# Nanobody mutations against a PIN domain-containing protein, trial by trial

The target is a bacterial PIN domain-containing protein.

Target sequence: MRLLLDTHVLIWWWTDRSLLPDTIDQMIESGADRIFVSSVNAWEIATKARLGKLPQLLPYLDRYEAAVLDADFKPLNLTMAHGLRAGAYDAPHRDPFDRMLAAQAELEGLTLLTRDPAFAAFPCQTLWHQPMLSEKRLTYRS

Starting nanobody, numbered sequentially along the chain: QVQLQESGGGLVQAGGSLRLSCAASGSSIRRYDAGWYRQAPGKQREFVAISAGGKTDYAGSVKGRFTISRDNAKNTVYLQMNSLEPEDTAVYYCNVFRDFRSYWGQGTQVTVSA

Structure prediction before any mutation:
């Protein structure tokens, strides 16, 4: 598969992989799929770090690009077509990071790895597989 | 490559103190940022304290009560918790992080009774 990571998935991959369902963690780890990370992920991470929401990552942002390549993730640049598409969605979801990721997934034929059901408002394909377990896993959905 | 084991949790009355230890093995953690996080039932894991680059920082809810320290000769990170409150009840996790590589312990339970 050709997979695009939503920003929370990428953050959890680097900081706390226990937050990923085992199936998603293994899908990213296995190397069987092509994993793309967007310039939008970098923008959102740098924004959250500046706002004090990612203190663990803030000291390492100058090494971000090397970490992407070390993980064998494929960088995905943002194009003018992506920006125009993201702005054009007639959807109630207003987060500009999410709209950009949805546009990239749609136009580049990628499947977005995300647990956020708000992406159902966009024409992109999404994937999230969670086993239904005890209350500690609560209502995770793809 | 780094394995972490927390200890020192337990049951304590409000106003009491505990000292958590995090013993690292496999590799030296001297060059790692070290931190403590906690997860209360039904909540997401939250930041408690970090020791990075010779500096420390704390969540607002624990400032003045908790102190992170480390002993590099023993490859160990500590969290001294004073003036404990029932709201501090959680599983406490040790973390070390460097260059987008993260290692976590299994956690130790801290329970503060009223």
């Amino acid at each position: 598969m050709r997979l695009l990571l939503d920003t929370h998935v990428l953050i959890w991959w680097w900081t706390d992989r226990s937050l990923l369902p085992d199936t998603i963690d293994q899908m990213i780890e296995s190397g069987a799929d092509r994993i793309f990370v967007s310039s939008v992920n970098a923008w959102e991470i740098a924004t959250k770090a500046r706002l004090g929401k990612l203190p663990q990552l803030l000291p390492y942002l100058d090494r971000y690009e090397a970490a992407v390549l070390d993980a064998d993730f494929k960088p995905l640049n943002l194009t003018m077509a992506h920006g125009l598409r993201a702005g054009a969605y007639d959807a109630p979801h207003r987060d500009p990071f999410d709209r950009m990721l949805a546009a990239q997934a749609e136009l580049e034929g990628l499947t977005l790895l995300t647990r956020d059901p708000a992406f159902a408002a966009f024409p992109c394909q999404t994937l999230w597989h969670q086993p239904m377990l005890s209350e500690k896993r609560l209502t995770y959905r793809s | 490559q780094v394995q972490l084991q927390e200890s020192g949790g337990g049951l304590v009355q409000a106003g009491g103190s505990l000292r958590l230890s995090c013993a690292a093995s496999g590799s030296s953690i001297r060059r790692y940022d070290a931190g403590w996080y906690r997860q209360a039932p039904g909540k997401q894991r939250e930041f408690v304290a970090i020791s990075a680059g010779g500096k420390t920082d704390y969540a607002g809810s624990v400032k003045g009560r908790f102190t992170i320290s480390r002993d590099n000769a023993k490859n160990t990170v500590y969290l001294q918790m004073n003036s404990l409150e029932p709201e501090d009840t959680a599983v406490y996790y040790c973390n070390v992080f460097r260059d987008f590589r993260s290692y976590w312990g299994q956690g130790t339970q801290v329970t503060v009774s009223a």

Everything below is computed, not measured: the structures come from a prediction model, and each verdict rests on that model's view of the interface, not on an assay.

## The CDR3 tip and its flank

Trial 1 makes two CDR3 mutations, Phe100 to Met and Ser102 to Arg. In the starting design, which is the first reference, Phe100 packs against the target's Trp14, Leu57, Tyr60, Arg63, Tyr64 and Ala67. Ser102 hydrogen-bonds to the backbone of target Thr15 and packs against that residue.

Under this pair, predicted binding to the target is far worse, so the reference stays. The model doesn't place either new side chain reliably. A likely factor is that methionine, flexible and without a ring, is a poor stand-in for phenylalanine in an aromatic-rich site, but the pair can't be separated.

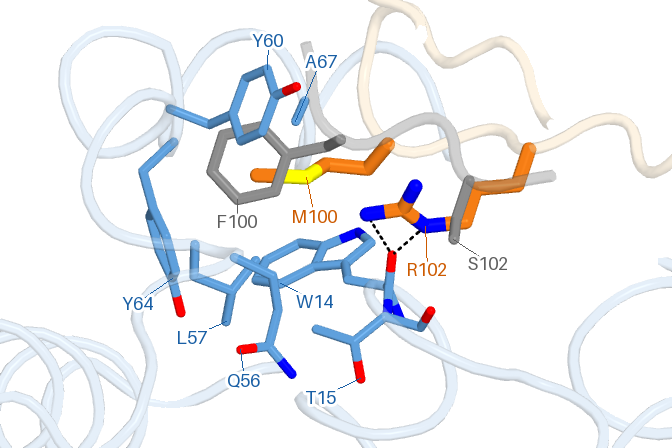
Close-up of Phe100 to Met and Ser102 to Arg, old side chains gray, new ones orange, and target residues including Trp14, Thr15, Leu57 and Tyr60 blue. In every panel, a dashed line is a polar contact in that particular model; some don't hold up in repeat predictions, and the text doesn't count them.

Trial 2 combines Asp33 to Asn in CDR1 with Phe100 to Leu in CDR3. Asp33 hydrogen-bonds to the target's Tyr60, and Phe100 has the broad set of contacts just described.

Modelled binding after these mutations is far worse than that of the reference, which is kept. The new contacts can't be read with any confidence. Leucine is greasy but not aromatic, so losing the ring may again matter; the part played by Asn33 is unknown.

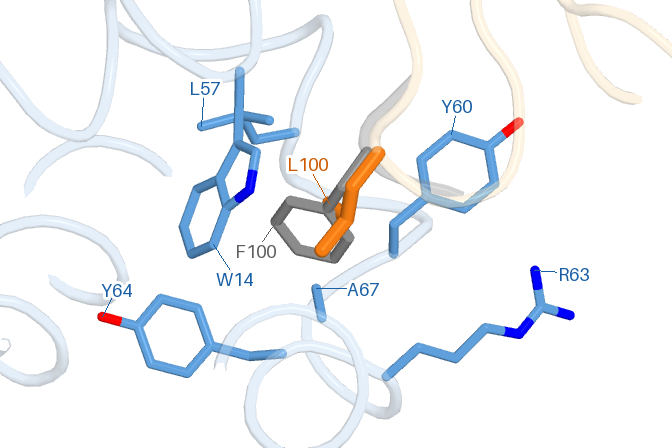
Close-up of Phe100 to Leu, with the variant laid onto the earlier design's pose, near target residues Trp14, Leu57, Tyr60, Arg63, Tyr64 and Ala67.

Trial 3 changes two CDR3 neighbours, Arg98 to Tyr and Asp99 to Phe. Arg98 makes only slight contact with the target's Tyr60. Asp99 packs against Tyr60 and Arg63 and forms a salt bridge with Arg63.

The result is a variant predicted to associate with the target far less readily than the reference, which stays in place. Its contacts are too uncertain to interpret. The simplest inference is charge: phenylalanine can't form a salt bridge with Arg63.

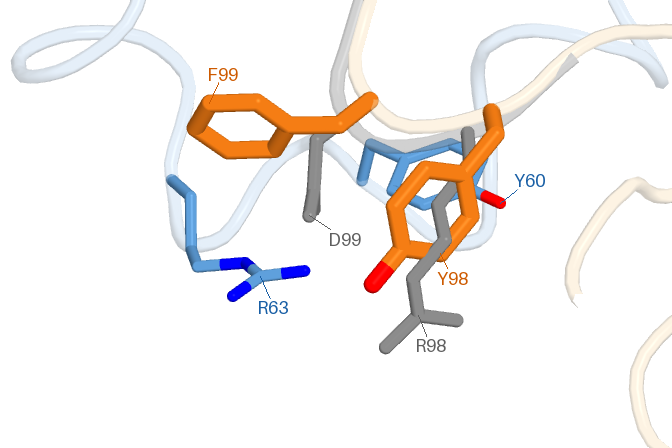
Close-up of Arg98 to Tyr and Asp99 to Phe beside target residues Tyr60 and Arg63.

Trial 4 mutates Asn95 to Ser and Phe97 to Arg, both in CDR3. Asn95 hydrogen-bonds to the target's Gln56, while Phe97 packs against Thr15, Gln56, Leu57 and Tyr60.

Per the model, the pair probably impairs recognition of the target, and by a large margin; the reference is unchanged. Neither replacement has a dependable position. Arginine puts a positive charge where an aromatic side chain sat against Leu57 and Tyr60, which probably suits that surface badly.

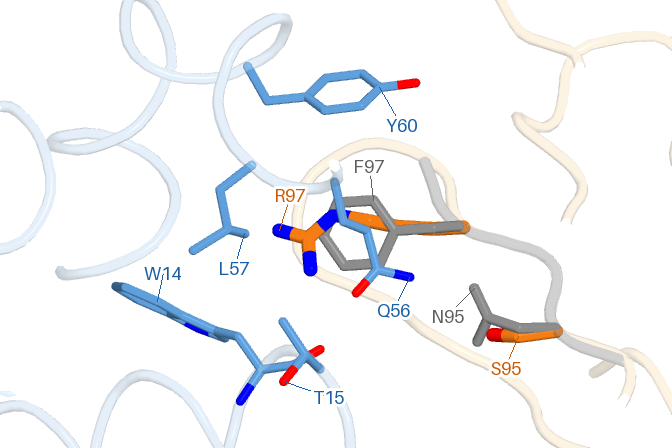
Close-up of Asn95 to Ser and Phe97 to Arg, with the variant laid onto the earlier design's pose, near target residues Trp14, Thr15, Gln56, Leu57 and Tyr60.

Trial 5 keeps Asn95 to Ser but pairs it with Phe97 to Ser. The old residues are the same two: Asn95 bonded to Gln56, and Phe97 packed against Thr15, Gln56, Leu57 and Tyr60.

The model estimates that this pair greatly diminishes binding, and the reference holds. Again, no trustworthy contacts emerge. Serine is small and polar, so it probably can't replace the hydrophobic bulk of Phe97. Since Ser95 is present in both trials, its own effect stays hidden.

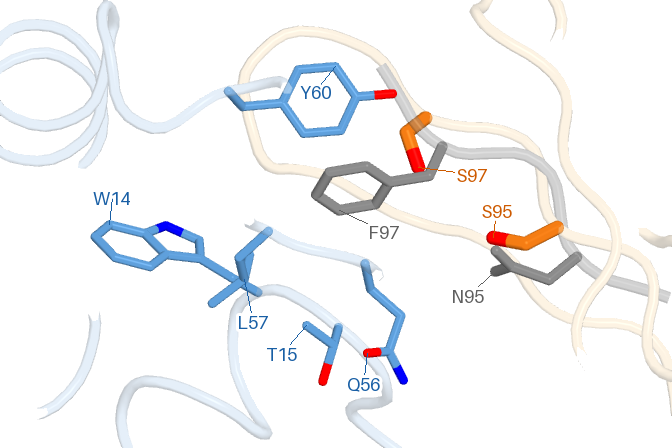
Close-up of Asn95 to Ser and Phe97 to Ser near target residues Trp14, Thr15, Gln56, Leu57 and Tyr60.

## CDR2, at position 53

Trial 6 is a single mutation, Gly53 to Asp in CDR2. Gly53 has no lasting contact with the target.

Introducing Asp53 is predicted to raise binding to the target, so it is carried forward into a new reference. Asp53 has no lasting contact either, so the interface doesn't explain the gain.

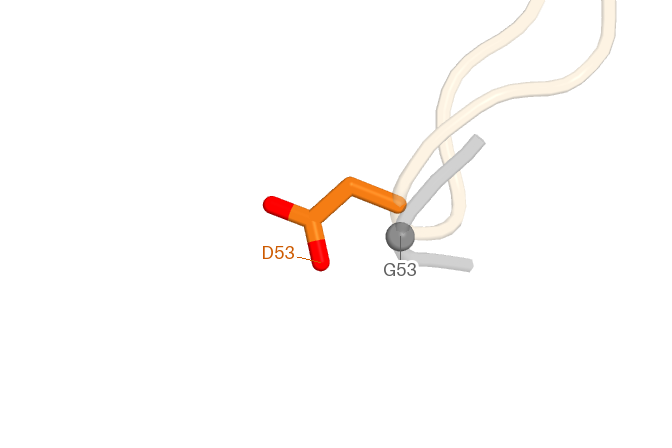
Close-up of Gly53 to Asp, with no target residue close enough to be drawn.

## CDR1, at position 33

Trial 7 mutates Asp33 to Met in CDR1 and Asp99 to Phe in CDR3. In the current reference, Asp33 hydrogen-bonds to and packs against the target's Tyr60, and Asp99 packs against Arg63 while holding its salt bridge.

Under these two mutations, modelled binding is worse, and the Asp53 design remains the reference. Met33 now packs against Gln56 and Pro59, and Phe99 against Tyr60 and Arg63. The lost salt bridge is the likeliest cost, though the trial doesn't isolate it.

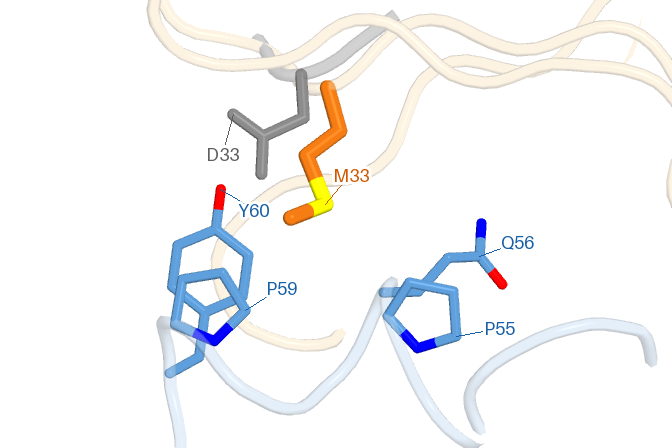
Close-up of Asp33 to Met near target residues Pro55, Gln56, Pro59 and Tyr60.

Trial 8 mutates Asp33 to Ile and Asp57 to Thr, the latter in CDR2. Asp33 makes the same Tyr60 contacts as before; Asp57 has no stable contact with the target.

Predicted binding after this pair is far better than that of the reference, so both mutations are carried forward. Ile33 packs against the target's Gln56 and Pro59. Elsewhere, the binder's Gln44 gains packing on Leu19 and its Ile50 on Gln56, while Thr57 still touches nothing steadily. Hydrophobic isoleucine plausibly suits Pro59, but the credit can't be divided between the two mutations.

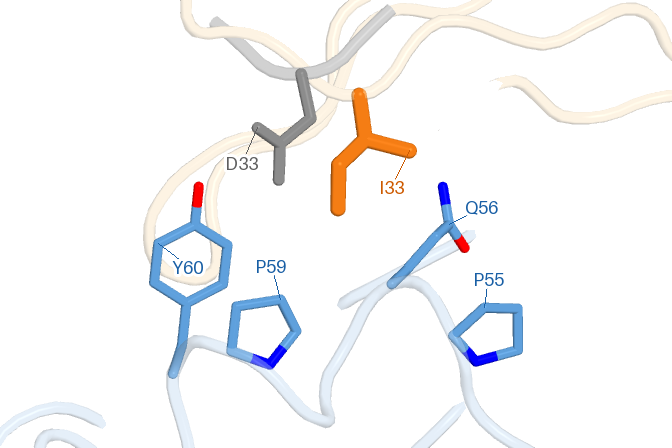
Close-up of Asp33 to Ile near target residues Pro55, Gln56, Pro59 and Tyr60.

## CDR3 aromatics and the CDR2 edge

Trial 9 mutates Phe97 to Gln and Phe100 to Trp in CDR3. Phe97 packs against the target's Thr15, Gln56, Leu57 and Tyr60; Phe100 still covers Trp14, Leu57, Tyr60, Arg63, Tyr64 and Ala67.

This variant is expected to associate far less readily than the reference, which stays. Neither new side chain is placed with confidence. Polar glutamine probably gives up hydrophobic packing at 97. Whether the larger ring of Trp100 also hurts can't be told from this pair.

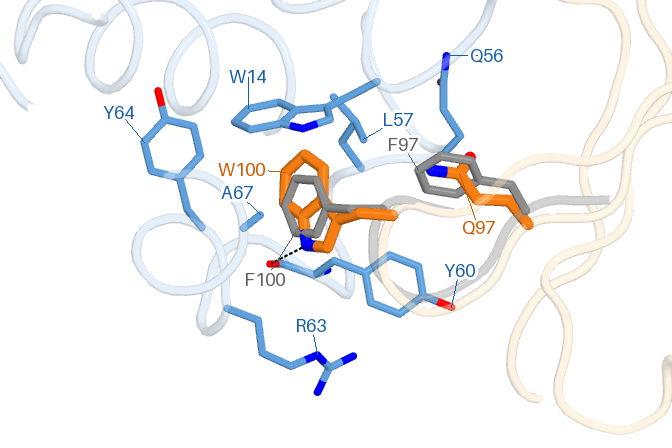
Close-up of Phe97 to Gln and Phe100 to Trp near target residues including Trp14, Gln56, Leu57, Tyr60 and Tyr64.

Trial 10 pairs Ile50 to Gln in CDR2 with Asp99 to Trp in CDR3. Ile50 packs against the target's Pro55 and Gln56; Asp99 packs against Tyr60 and is salt-bridged to Arg63.

Per the model, these mutations probably impair recognition severely, and the reference is retained. Gln50 has only marginal contact with Pro55 and Gln56, Trp99 packs against Arg63 without a salt bridge, and the binder's Gln44 loses Leu19. As with Phe99, an uncharged ring probably can't replace the acid.

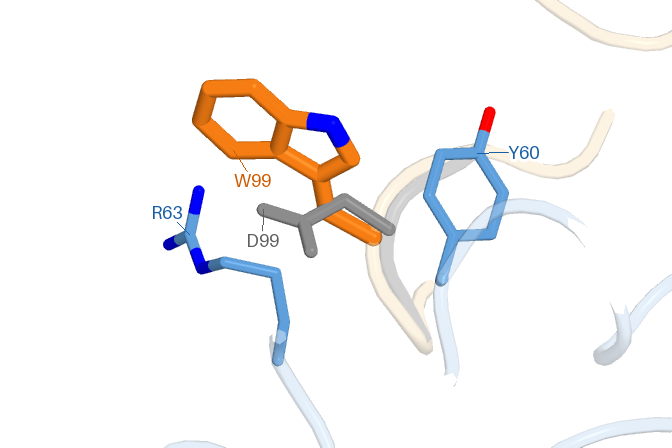
Close-up of Asp99 to Trp beside target residues Tyr60 and Arg63.

Trial 11 mutates Ile33 to Val in CDR1 and Ser102 to Gly in CDR3. Ile33 packs against the target's Gln56 and Pro59, and Ser102 hydrogen-bonds to the backbone of Thr15 and packs against it.

The model estimates that the pair strongly diminishes binding, so Ile33 and Ser102 remain in the reference. Val33 packs against Tyr60 instead, and Gly102 has no stable contact. The backbone of the binder's Phe97 gains a hydrogen bond to Tyr60. Glycine has no side chain to bond with Thr15, a probable part of the loss.

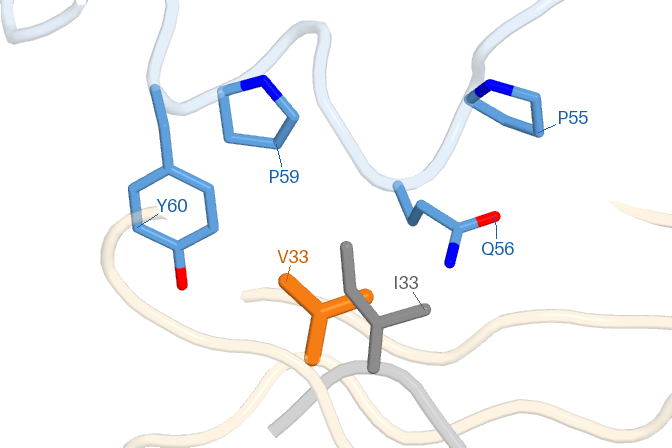
Close-up of Ile33 to Val near target residues Pro55, Gln56, Pro59 and Tyr60.

## CDR1 position 31 with CDR3

Trial 12 combines Arg31 to Tyr in CDR1 with Asn95 to Gln in CDR3. Arg31 only grazes the target's Tyr60, and Asn95 hydrogen-bonds to Gln56.

Introducing this pair is predicted to raise binding to the target, and both mutations join the reference. Tyr31 still only grazes Tyr60. Gln95 keeps the bond to Gln56 and adds one to the backbone of Thr15. Ser102 gains a hydrogen bond to the backbone of Trp14 but no longer packs on Thr15. The longer amide side chain of Gln95 may help it reach both partners, though Tyr31 could contribute too.

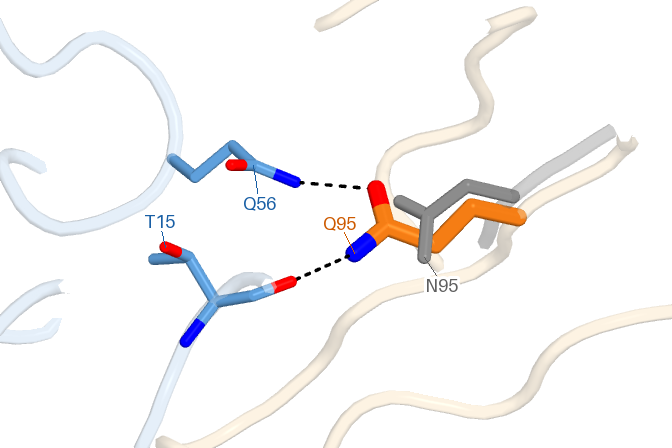
Close-up of Asn95 to Gln beside target residues Thr15 and Gln56.

Trial 13 mutates Ile33 to Val and Phe100 to Ile. Ile33 packs against Gln56 and Pro59, and Phe100 against Trp14, Leu57, Tyr60, Arg63, Tyr64 and Ala67.

Under this pair, predicted binding is far worse, and the reference stands. Val33 packs against Gln56 and Tyr60; Ile100 keeps only Trp14, Tyr60 and Ala67. Asp99 stops packing on Tyr60, while the Phe97 backbone hydrogen-bonds to it. Replacing an aromatic ring with a smaller side chain probably accounts for some of the lost packing.

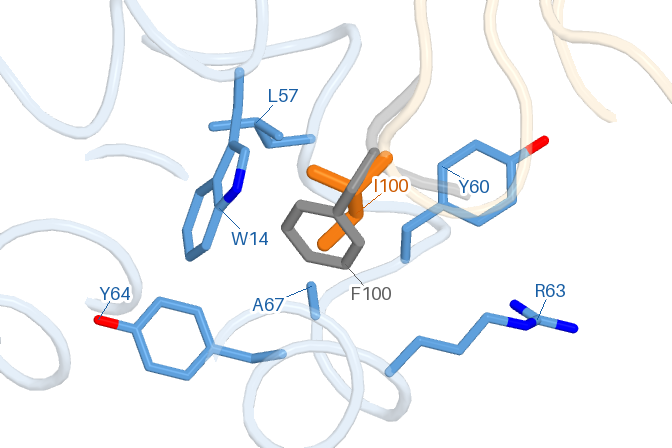
Close-up of Phe100 to Ile near target residues Trp14, Leu57, Tyr60, Arg63, Tyr64 and Ala67.

Trial 14 mutates Tyr31 to Trp and Ser102 to Asp. Tyr31 has its slight contact with Tyr60, and Ser102 hydrogen-bonds to the backbone of Trp14 and Thr15.

Modelled binding after these mutations is far worse than that of the reference, which doesn't change. The new contacts are unresolved. Aspartate brings a negative charge where serine offered a small neutral hydroxyl, a plausible but unisolated cause.

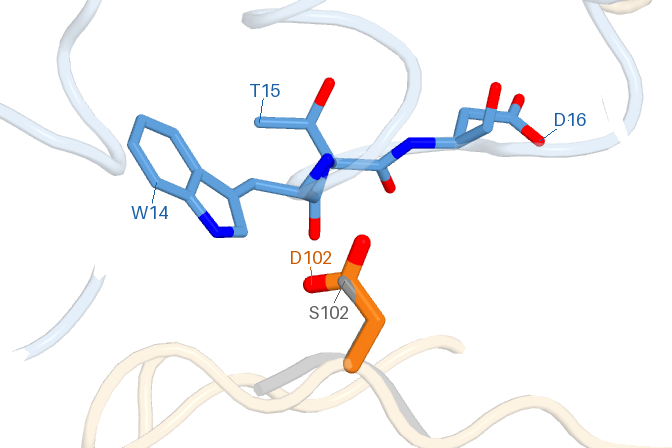
Close-up of Ser102 to Asp, with the variant laid onto the earlier design's pose, near target residues Trp14, Thr15 and Asp16.

Trial 15 mutates Arg98 to Tyr and Phe100 to Ile. Arg98 now packs against the target's Tyr60, and Phe100 has its full set of contacts.

The variant is predicted to associate far less readily than the reference, so neither mutation is kept. Tyr98 still packs against Tyr60. Ile100 retains most of the old contacts but loses Tyr64, and Asp99 no longer packs on Tyr60. The missing aromatic ring is again a reasonable suspect.

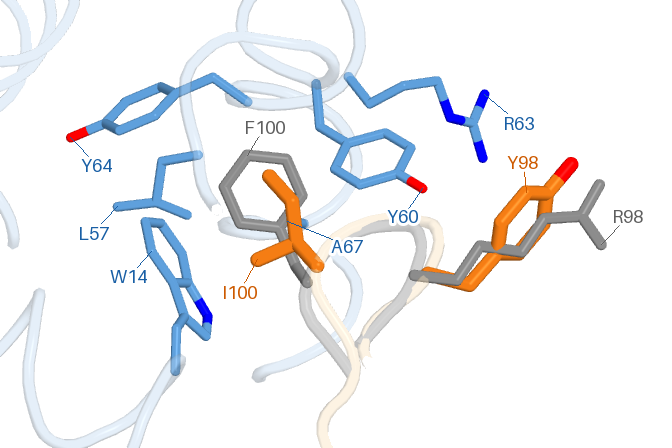
Close-up of Arg98 to Tyr and Phe100 to Ile near target residues Trp14, Leu57, Tyr60, Arg63, Tyr64 and Ala67.

The overall best is therefore the reference set in trial 12, carrying Tyr31, Ile33, Asp53, Thr57 and Gln95. It is predicted to bind far better than the starting design.

Final nanobody: QVQLQESGGGLVQAGGSLRLSCAASGSSIRYYIAGWYRQAPGKQREFVAISADGKTTYAGSVKGRFTISRDNAKNTVYLQMNSLEPEDTAVYYCQVFRDFRSYWGQGTQVTVSA

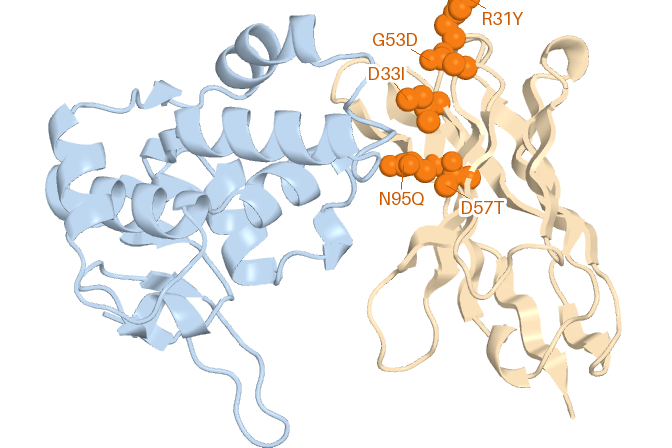
The whole final complex, target pale blue and binder pale orange, with the side chains that differ from the start shown as orange spheres.

## What this target wants from a binder

The predictions favor a CDR3 with phenylalanine at 97 and 100, set against a target surface that includes Leu57 and Tyr60. Arg, Ser and Gln at 97, and Met, Leu, Ile and Trp at 100, all appear in losing variants, always with a partner mutation.

Position 99 favors an acid that can pair with the target's Arg63; avoid Phe or Trp there. Position 102 favors serine, with Arg, Gly and Asp all in losing pairs. At 95, an amide long enough to reach both Gln56 and the Thr15 backbone looks best, and serine is doubtful.

At 33, isoleucine against Gln56 and Pro59 is the favored choice; valine loses Pro59 in both its trials. Keep a hydrophobic residue at 50, though Gln50 was only tried alongside Trp99. Asp53 helps for reasons the contacts don't show, and the separate effects of Tyr31 and Thr57 remain open.

Finally, retain framework Arg45, which forms a salt bridge with the target's Asp16 and a hydrogen bond to Ser18. No trial varies it, so that advice rests on its contacts alone.